# An antibody Fv against a copper-binding helical bundle

A histidine flanked by two glycines sat at the centre of the site, at the end of a helix and amid many acidic side chains. The target was a four-helix bundle copper-binding protein from Sphingobacterium, and the binder was an antibody Fv. All structures and outcomes here were computed, with no assay behind them.

Target sequence: MAYDELVKRCIDLCQQCETACLTCADACLNEKDIDMLRDCIKTDLECAEICGVTARILALNGDFQKDIVRLCQQLCEACAEECEKHAGHGMEHCEACAKACRACAEACKKLVA

Starting design: VH: QVQLQQSRAELARPGASVKMSCKASGYTSTNSIIQWVKQRPGQALEWIGYIDIKTDYTKNNQKFKDKATLTADKSSSTAYMQLSSLTSDDSAVYYCARYADDRLYWGQGTTLTVSS VL: DIVLTQSPAILSVTPGDSVSLSCRASQSIEKFLHWYQQRSHESPRLLITYTTTLLSGIPSRFSGNGSGTDFTLNINSVETEDFGMYFCQQSYSSNRTFGGGTKLEIK

This is the structural model for those sequences.
């Protein structure tokens, strides 16, 4: 895949991941047992921030775009791992977030490979 | 009401492959995770992995990554598990399970017998 | 892999007794510990999620506690339908694992 196509895909998946993480964080705040979800909420918020910045820097063709994409990959992988602890336990928002984070992390990885 | 119907018992020879199914019906939920569990007679449960029927997203127990392949057909709400390179250690009951309505629903189990 | 060690392997009791079943993890799993029951010739049944949360339809005589590495399932005043196997499971790691089980049997 050409680099320009990888960038466009990465922007798209970062934007989707940002939305999924914010949606997940909000949904987690409405759950009864917030103690089990504190780490999930924190990683959601961190992942949303890096995904938003990454998409904007890529759109600007920023000089440091590959450095930010490497960090975005790491934060997306951490967020997915945290959300996956809740899969199959009725936490639908965590399942959706994990999928979005894994897709974004894969796109980031390919872009900086 | 959520129901999980598993395919019938299988008899297979060593080295063969089998594909068993788990059809979900009833409840319309965005949560479509199907988990798979193995149990040999008189033994503990083993977690194989899960698949999201809507998206094909999977996570497998590393122990089963070369043994079990999880797939799904979204249109029929069916999860599949293919077991390859069968040995006598694969003889077991295999369960699927789905969380819904503050409960974990289980299929009835599919018994696999691998004999020479 | 995170190893879950259940003890005792067999627990023989009279109906009406109160019992505690132990599950110990090889590393911290925080509260990502779930308890299952399996009666003879039946599918497993989830009793408790996240160490302490009872599922719908599970009798209040069941309770769970613990965190980190040491977890307990309590059954207050065992009833005849409670005999069978009990398994713990962790979801802390992506490689989820079950314990070896405790058989609760009539004395």
């Amino acid at each position: 895949m050409a680099y320009d196509e990888l960038v466009k895909r990465c922007i798209d998946l970062c934007q989707q991941c940002e939305t999924a993480c914010l949606t997940c964080a909000d949904a987690c705040l409405n759950e009864k047992d917030i103690d089990m979800l504190r780490d999930c909420i924190k990683t959601d918020l961190e992942c949303a921030e890096i995904c938003g910045v990454t998409a904007r820097i890529l759109a600007l063709n920023g000089d440091f775009q590959k450095d930010i994409v490497r960090l975005c990959q790491q934060l997306c992988e951490a967020c997915a791992e945290e959300c996956e602890k809740h899969a199959g336990h009725g936490m639908e928002h965590c399942e959706a977030c994990a999928k979005a984070c894994r897709a974004c992390a894969e796109a980031c990885k390919k872009l900086v490979a | 009401q959520v129901q999980l119907q598993q395919s019938r018992a299988e008899l297979a020879r060593p080295g063969a492959s089998v594909k068993m199914s788990c059809k979900a019906s009833g409840y319309t939920s965005t949560n479509s995770i199907i988990q798979w569990v193995k149990q040999r007679p008189g033994q503990a449960l083993e977690w194989i992995g899960y698949i999201d029927i809507k998206t094909d997203y999977t996570k497998n127990n590393q122990k089963f990554k070369d043994k079990a392949t999880l797939t799904a057909d979204k249109s029929s709400s069916t999860a599949y598990m293919q077991l390859s390179s069968l040995t006598s250690d694969d003889s077991a009951v295999y369960y699927c399970a789905r969380y819904a309505d503050d409960r974990l629903y289980w299929g009835q189990g599919t018994t696999l017998t691998v004999s020479s | 892999d995170i190893v879950l060690t259940q003890s005792p392997a067999i627990l023989s009791v009279t109906p009406g007794d109160s019992v505690s079943l132990s599950c110990r993890a090889s590393q911290s799993i925080e509260k990502f510990l779930h308890w299952y029951q399996q009666r003879s010739h039946e599918s497993p049944r989830l009793l408790i999620t996240y160490t302490t949360t009872l599922l719908s339809g599970i009798p209040s005589r069941f309770s769970g506690n613990g965190s980190g590495t040491d977890f307990t399932l309590n059954i207050n005043s065992v009833e005849t339908e409670d005999f069978g196997m009990y398994f713990c499971q962790q979801s802390y790691s992506s490689n989820r694992t079950f314990g070896g089980g405790t058989k609760l049997e009539i004395k």

Numbering runs sequentially along each chain and follows no antibody scheme. Binder residues are marked heavy-chain or light-chain, and all others belong to the target.

## The light-chain face toward Asp39 and His86

Round 1 tested light-chain Glu30Lys in CDR-L1, where the glutamate lay close to the like-charged Asp39. As a variant of the starting design, it was predicted to be a stronger binder. The lysine formed a salt bridge with Asp39, and turning repulsion into attraction probably outweighed the packing that light-chain Lys31 and Phe32 lost against Met36. The mutation was carried forward.

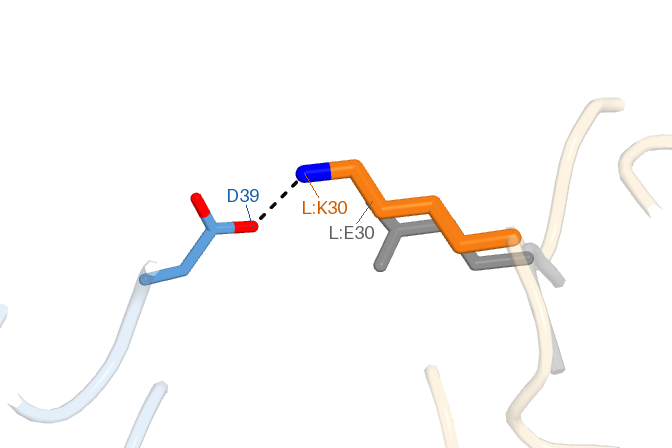
Light-chain Glu30Lys is shown beside Asp39, with the old side chain gray, the new one orange and the target blue. Dashes in these pictures mark polar contacts in a single prediction; some don't hold up in repeat predictions, and the text doesn't count them.

Round 2 made light-chain Phe32Arg, replacing a ring that rested against Lys85 and His86. Following this mutation, the target was expected to be bound far worse than by the best design so far. No reliable binding pose emerged, so the contacts offered no explanation, although a positive charge beside Lys85 was a plausible liability. The mutation was dropped.

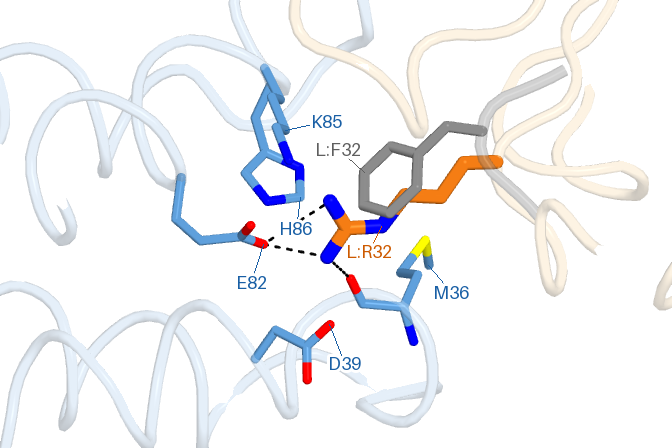
Light-chain Phe32Arg is shown with Met36, Asp39, Glu82, Lys85 and His86.

Round 3 combined light-chain Tyr50Phe/Tyr92Leu. The first tyrosine, in CDR-L2, lay against Met36, His86 and His89 and hydrogen-bonded to His86; the second, in CDR-L3, leaned on Lys85. The computed verdict was an impaired binder, and the pair was discarded. The phenylalanine kept the packing and reached Met91 but had no hydroxyl for the hydrogen bond, while the leucine only grazed Lys85. Either loss could have been responsible.

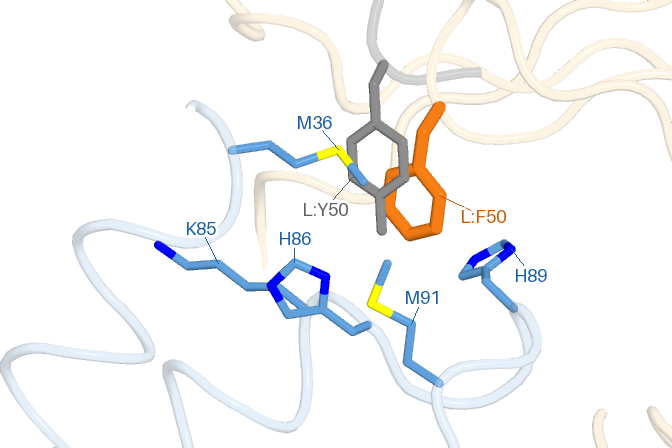
Light-chain Tyr50Phe is shown with Met36, Lys85, His86, His89 and Met91.

## The helix end from Glu84 to Gly90

Round 4 joined heavy-chain Ser29Lys/Tyr57Trp to light-chain Arg96Tyr. The serine brushed Glu92, and the CDR-H2 tyrosine hydrogen-bonded to Glu84 while lying against Lys99 and Arg102. The CDR-L3 arginine bonded to the backbone of Glu84 and Ala87. In silico, the combination raised affinity, and all three mutations were kept.

Light-chain Tyr96 bonded to the backbone of Glu84 and Gly88 and settled against Gly88 and His89, while heavy-chain Gln35 gained a backbone bond to Gly88. The tryptophan covered Glu95, Lys99 and Arg102, and the lysine found no lasting partner. Glycine leaves the backbone accessible to flat rings, so a closer fit there may have helped, but no single mutation could be credited.

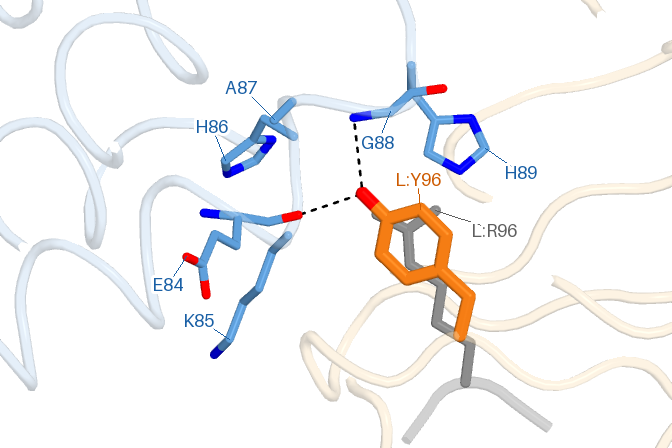
Light-chain Arg96Tyr is shown with the target stretch from Glu84 to His89.

Round 5 paired heavy-chain Ser32Glu with light-chain Tyr50Arg. The serine hydrogen-bonded to Glu92, and the tyrosine touched Met36, Met91 and His86, bonding to the last. Predicted affinity worsened sharply, and neither change was kept. The glutamate lost touch with the target, perhaps repelled by Glu92. The arginine retained Met36 and bonded to the His89 backbone but abandoned His86 and Met91. Heavy-chain Tyr99 and light-chain His34 also lost their hydrogen bonds to His89, suggesting a wider disturbance.

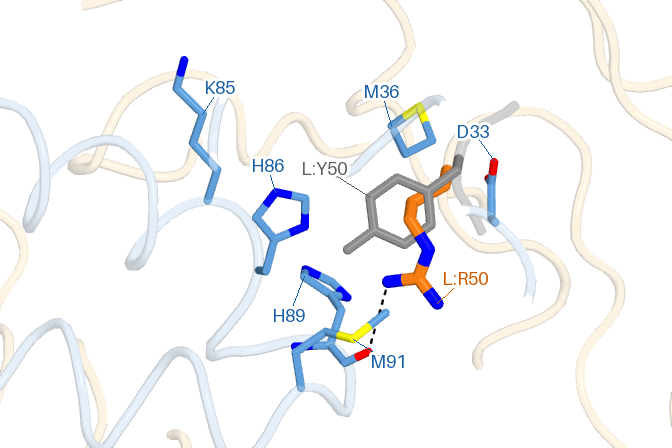
Light-chain Tyr50Arg is shown with Asp33, Met36, Lys85, His86, His89 and Met91.

Round 6 brought together heavy-chain Gln35Glu/Tyr99Gln and light-chain Phe32Tyr. The glutamine bonded to the Gly88 backbone, the CDR-H3 tyrosine bonded to His89 and lay against it and Gly90, and the phenylalanine touched Met36, Lys85 and His86. Introduced into the binder, these mutations severely compromised the modelled affinity and were rejected.

Heavy-chain Glu35 lost the backbone bond, as would be expected if an amide donor had been serving a carbonyl. Heavy-chain Gln99 kept only Gly90, and light-chain Tyr32 gained a bond to Glu82 but left Met36. Weaker recognition of Gly88 and His89 was a likely contributor.

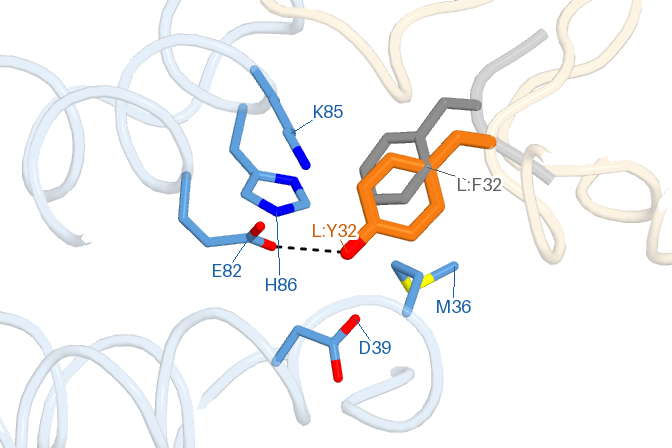
Light-chain Phe32Tyr is shown with Met36, Asp39, Glu82, Lys85 and His86.

Round 7 tested heavy-chain Trp57Glu/Tyr99Phe. The tryptophan spanned Glu95, Lys99 and Arg102, and the tyrosine held His89 and Gly90. This variant was predicted to be a weaker binder than the best design so far and was set aside. The glutamate touched only Lys99 and formed no salt bridge, while the phenylalanine preserved the packing without the hydrogen bond to His89. Lost aromatic surface, the missing hydroxyl or both may have mattered.

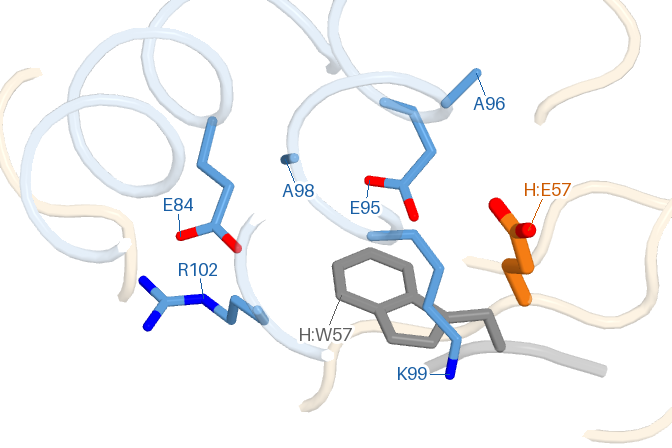
Heavy-chain Trp57Glu is shown with Glu84, Glu95, Ala96, Ala98, Lys99 and Arg102.

## Between Met36 and His89

Round 8 combined heavy-chain Asn31Ile with light-chain Ser91Phe. The CDR-H1 asparagine bonded to the Gly90 backbone and touched Glu92, while the CDR-L3 serine bonded to the Lys85 backbone. Following these mutations, the target was expected to be bound better, and both were carried forward. The isoleucine scarcely met Glu92, but the phenylalanine lay against both Met36 and His89, natural partners for an aromatic ring. Heavy-chain Ile33 and Tyr50 also closed on Gly88, with the tyrosine bonding to the Glu84 backbone.

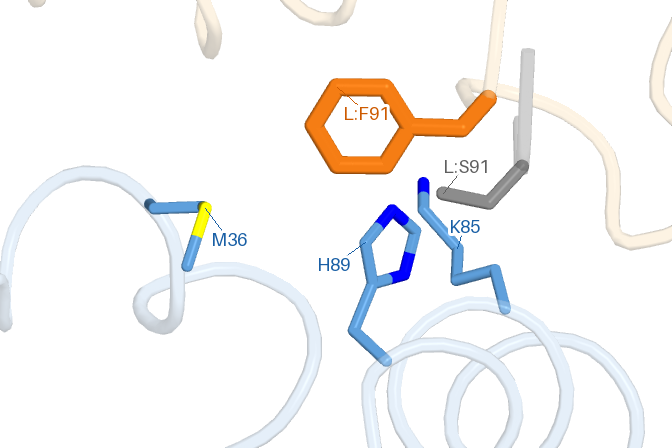
Light-chain Ser91Phe is shown with Met36, Lys85 and His89.

Round 9 made light-chain Phe91Ser alone, removing the ring from Met36 and His89. The computed verdict was an impaired binder, so the phenylalanine stayed. The serine recovered its bond to the Lys85 backbone, but the heavy-chain contacts just gained at Gly88 and Glu84 disappeared. This isolated the ring's contribution, which seemed to combine direct packing with better seating of the heavy chain.

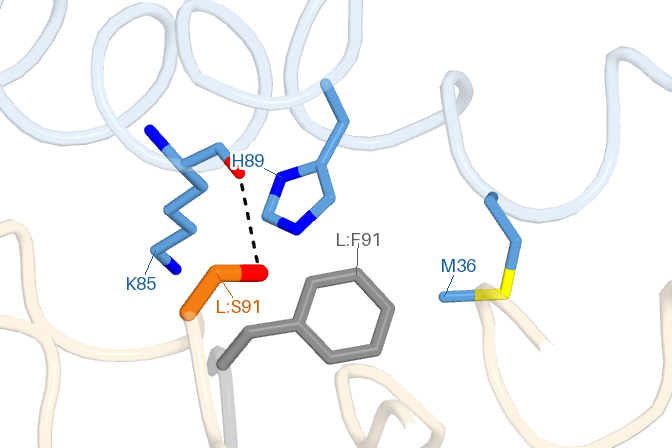
Light-chain Phe91Ser is shown with Met36, Lys85 and His89.

## The acidic rim and the CDR-L3 flank

Round 10 tested heavy-chain Thr30Arg/Ile31Asn/Asp52Asn. The threonine hydrogen-bonded to Glu92, the isoleucine grazed it, and the CDR-H2 aspartate pressed against the like-charged Glu95. In silico, the set left affinity essentially unaltered, and it was not adopted. The arginine formed a salt bridge with the target's Glu31, heavy-chain Asn31 touched Gly90, and heavy-chain Asn52 hydrogen-bonded to Glu95. These favorable-looking contacts did not explain the absence of a gain.

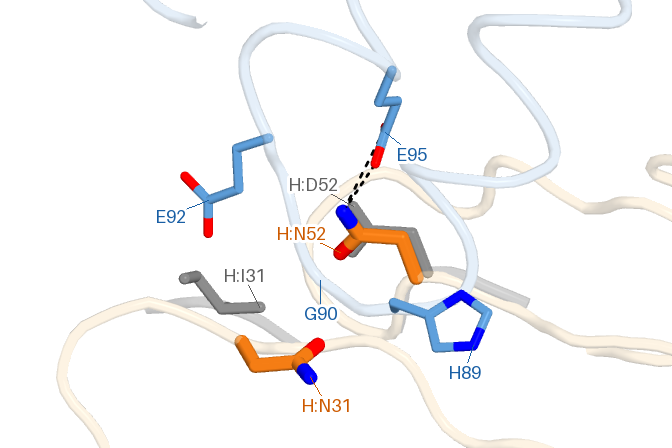
Heavy-chain Ile31Asn/Asp52Asn is shown with His89, Gly90, Glu92 and Glu95.

Round 11 joined heavy-chain Thr55Glu to light-chain Tyr50Leu/Ser94Asn. The threonine hydrogen-bonded to Glu95, and the tyrosine now bonded to Asp35 and lay against Met36. The serine bonded to Glu81 and touched Glu84 and Lys85. Predicted affinity worsened greatly, and the set was discarded. The complex could not be modelled with confidence, leaving the cause uncertain. Each mutation had removed a hydroxyl from a residue bonded to an acidic partner, and one had placed a negative charge near Glu95.

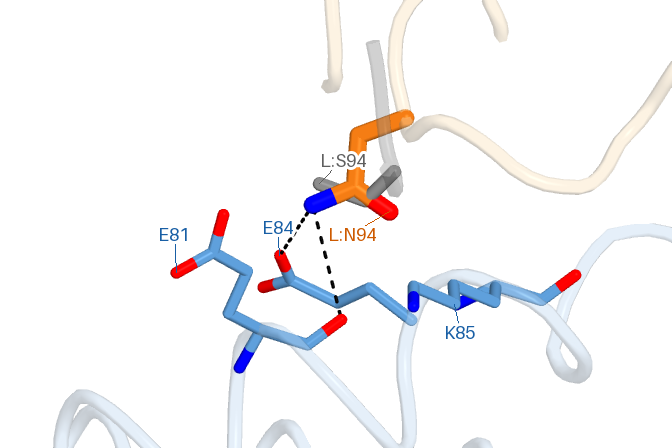
Light-chain Ser94Asn is shown with Glu81, Glu84 and Lys85.

Round 12 made heavy-chain Thr30Arg/Ile31Asn, replacing the threonine bonded to Glu92 and the isoleucine that skimmed it. With these introduced, modelled affinity was conserved, and the best design so far stood. The arginine again paired with Glu31 and the asparagine touched Gly90, perhaps an even trade for the lost bond. Comparison with round 10 implied that heavy-chain Asp52Asn had made little difference.

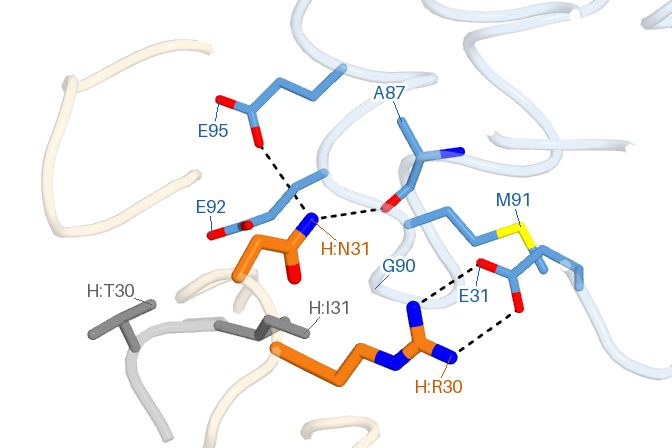
Heavy-chain Thr30Arg/Ile31Asn is shown with the target's Glu31, Ala87, Gly90, Met91, Glu92 and Glu95.

## Aromatic positions across both chains

Round 13 combined light-chain Lys31Phe/Phe91Ser. The lysine had no persistent target contact, whereas the phenylalanine bridged Met36 and His89. The variant was predicted to be a weaker binder and was dropped. The new CDR-L1 ring reached Met36, and the serine returned to Lys85, but the same heavy-chain contacts vanished as in round 9. A ring touching Met36 from another loop apparently could not replace one that also met His89.

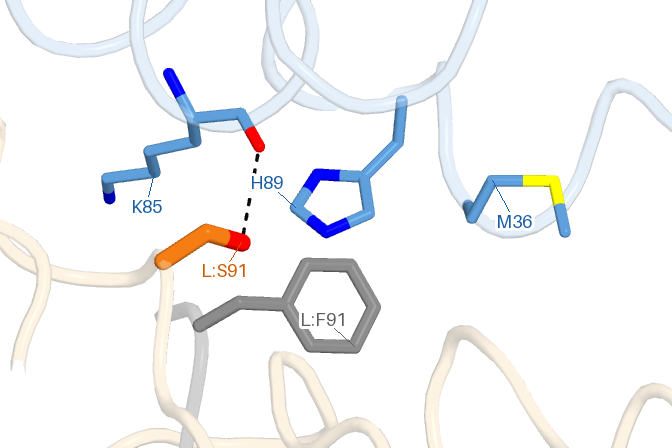
Light-chain Phe91Ser, one of the round's two mutations, is shown with Met36, Lys85 and His89.

Round 14 tested heavy-chain Ile31Asn/Trp57Tyr. The isoleucine lay at the fringe of Glu92, and the tryptophan covered Glu84, Ala87, Glu95, Ala98 and Lys99. Following these reversions, the target was expected to be bound about as well as before, and they were not adopted. The asparagine touched Gly90 and bonded to Glu92 through its own backbone. The tyrosine covered less of the target but hydrogen-bonded to Glu84, suggesting that either ring could serve.

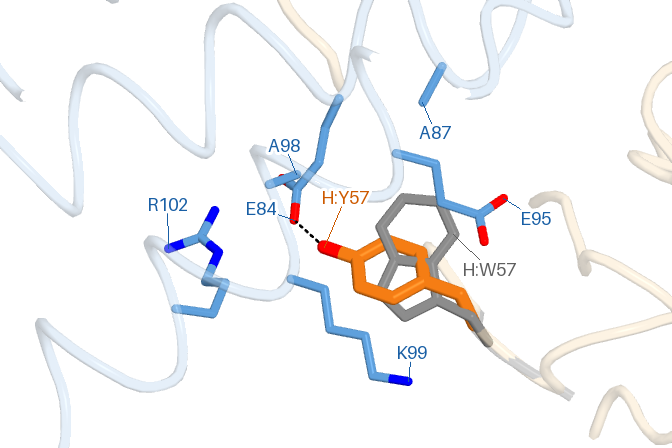
Heavy-chain Trp57Tyr is shown with Glu84, Ala87, Glu95, Ala98, Lys99 and Arg102.

Round 15 joined heavy-chain Gln35Glu/Asp52Asn to light-chain Phe91Leu. The glutamine bonded to the Gly88 backbone, the aspartate sat against Glu95, and the phenylalanine touched Met36 and His89. The computed verdict was a severely impaired binder, and the set was rejected. The asparagine again bonded to Glu95, but the glutamate hardly reached Gly88 and the leucine kept only His89. Because the asparagine had appeared harmless earlier, the other two mutations were the likelier causes.

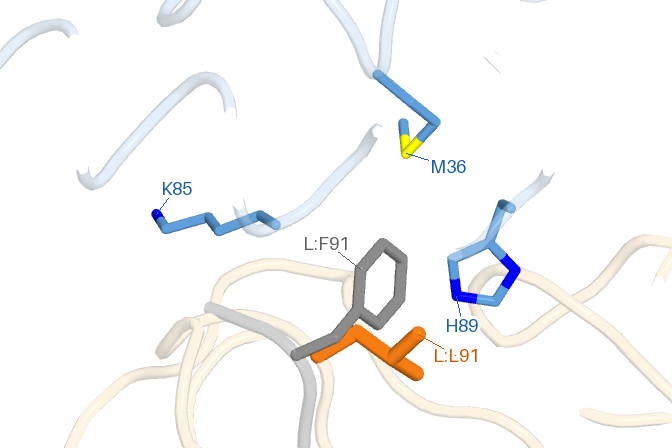
Light-chain Phe91Leu is shown with Met36, Lys85 and His89.

Round 16 made light-chain Ser93Pro/Tyr96Asn. The serine brushed Glu81 and Lys85, while the tyrosine bonded to the Lys85 backbone and lay against Lys85 and His89. In silico, the pair lowered affinity substantially, and it was discarded. Neither new residue held on to the target, and heavy-chain contacts with Glu84, Gly88 and Ala98 were lost. The asparagine was probably too short to stand in for the ring, although the proline might also have distorted CDR-L3.

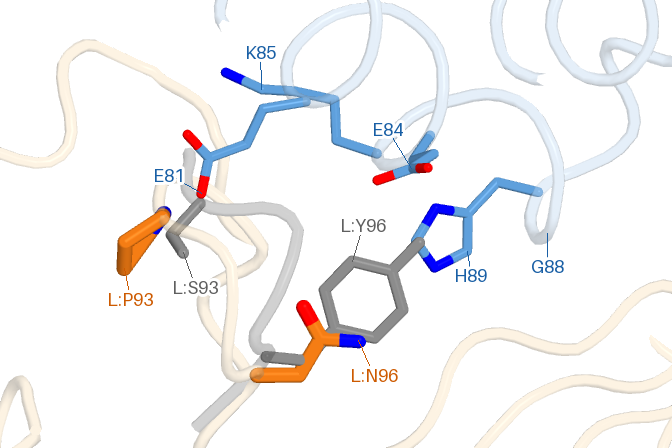
Light-chain Ser93Pro/Tyr96Asn is shown with Glu81, Glu84, Lys85, Gly88 and His89.

## The heavy-chain loops near Glu92

Round 17 tested heavy-chain Thr30Arg/Asp56Gly. The threonine hydrogen-bonded to Glu92, and the aspartate had no regular partner on the target. Predicted affinity was maintained, and the pair was not adopted. Neither replacement made lasting contact, and heavy-chain Lys54 lost its salt bridge to Glu92, suggesting that this edge of the site contributed little.

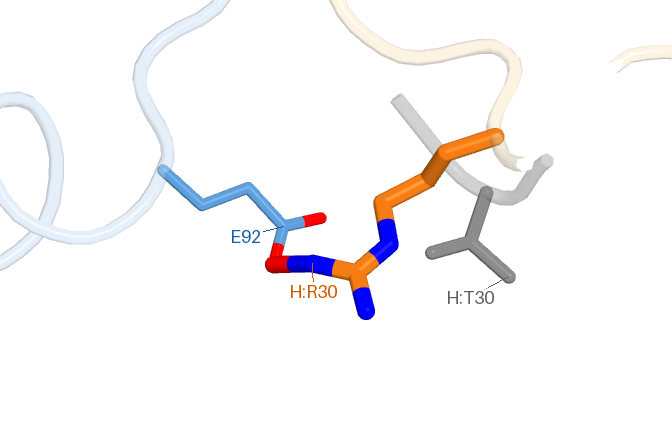
Heavy-chain Thr30Arg is shown with Glu92.

## What the target wants from a binder

The best design overall came from round 8 and carried heavy-chain Ser29Lys/Asn31Ile/Tyr57Trp and light-chain Glu30Lys/Ser91Phe/Arg96Tyr. It was predicted to bind far better than the starting design, with a confidently modelled interface.

Final design: VH: QVQLQQSRAELARPGASVKMSCKASGYTKTISIIQWVKQRPGQALEWIGYIDIKTDWTKNNQKFKDKATLTADKSSSTAYMQLSSLTSDDSAVYYCARYADDRLYWGQGTTLTVSS VL: DIVLTQSPAILSVTPGDSVSLSCRASQSIKKFLHWYQQRSHESPRLLITYTTTLLSGIPSRFSGNGSGTDFTLNINSVETEDFGMYFCQQFYSSNYTFGGGTKLEIK

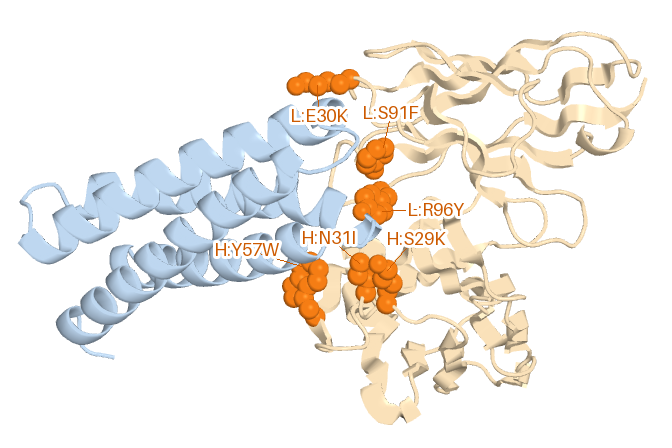
The final complex is shown with the target pale blue, the binder pale orange and the side chains that differ from the start as orange spheres.

The predictions favored aromatic side chains around His89 and Met36, and a positive charge facing Asp39. Single mutations supported light-chain Phe91 over serine, Lys30 over glutamate and Phe32 over arginine. Evidence from combined mutations also favored light-chain Tyr50 and Tyr96, heavy-chain Tyr99, the amide of heavy-chain Gln35 against the Gly88 backbone, and either tryptophan or tyrosine at heavy-chain position 57.

The predictions argued against shrinking these rings to non-aromatic residues, removing hydroxyls that bonded to the target, or placing arginine at light-chain position 32 or 50. Every variant with a new glutamate at heavy-chain position 32, 35, 55 or 57 was predicted to bind worse, though always alongside other mutations. Heavy-chain positions 30, 31, 52 and 56 tolerated the changes tried, but new polar contacts along that rim brought no computed gain.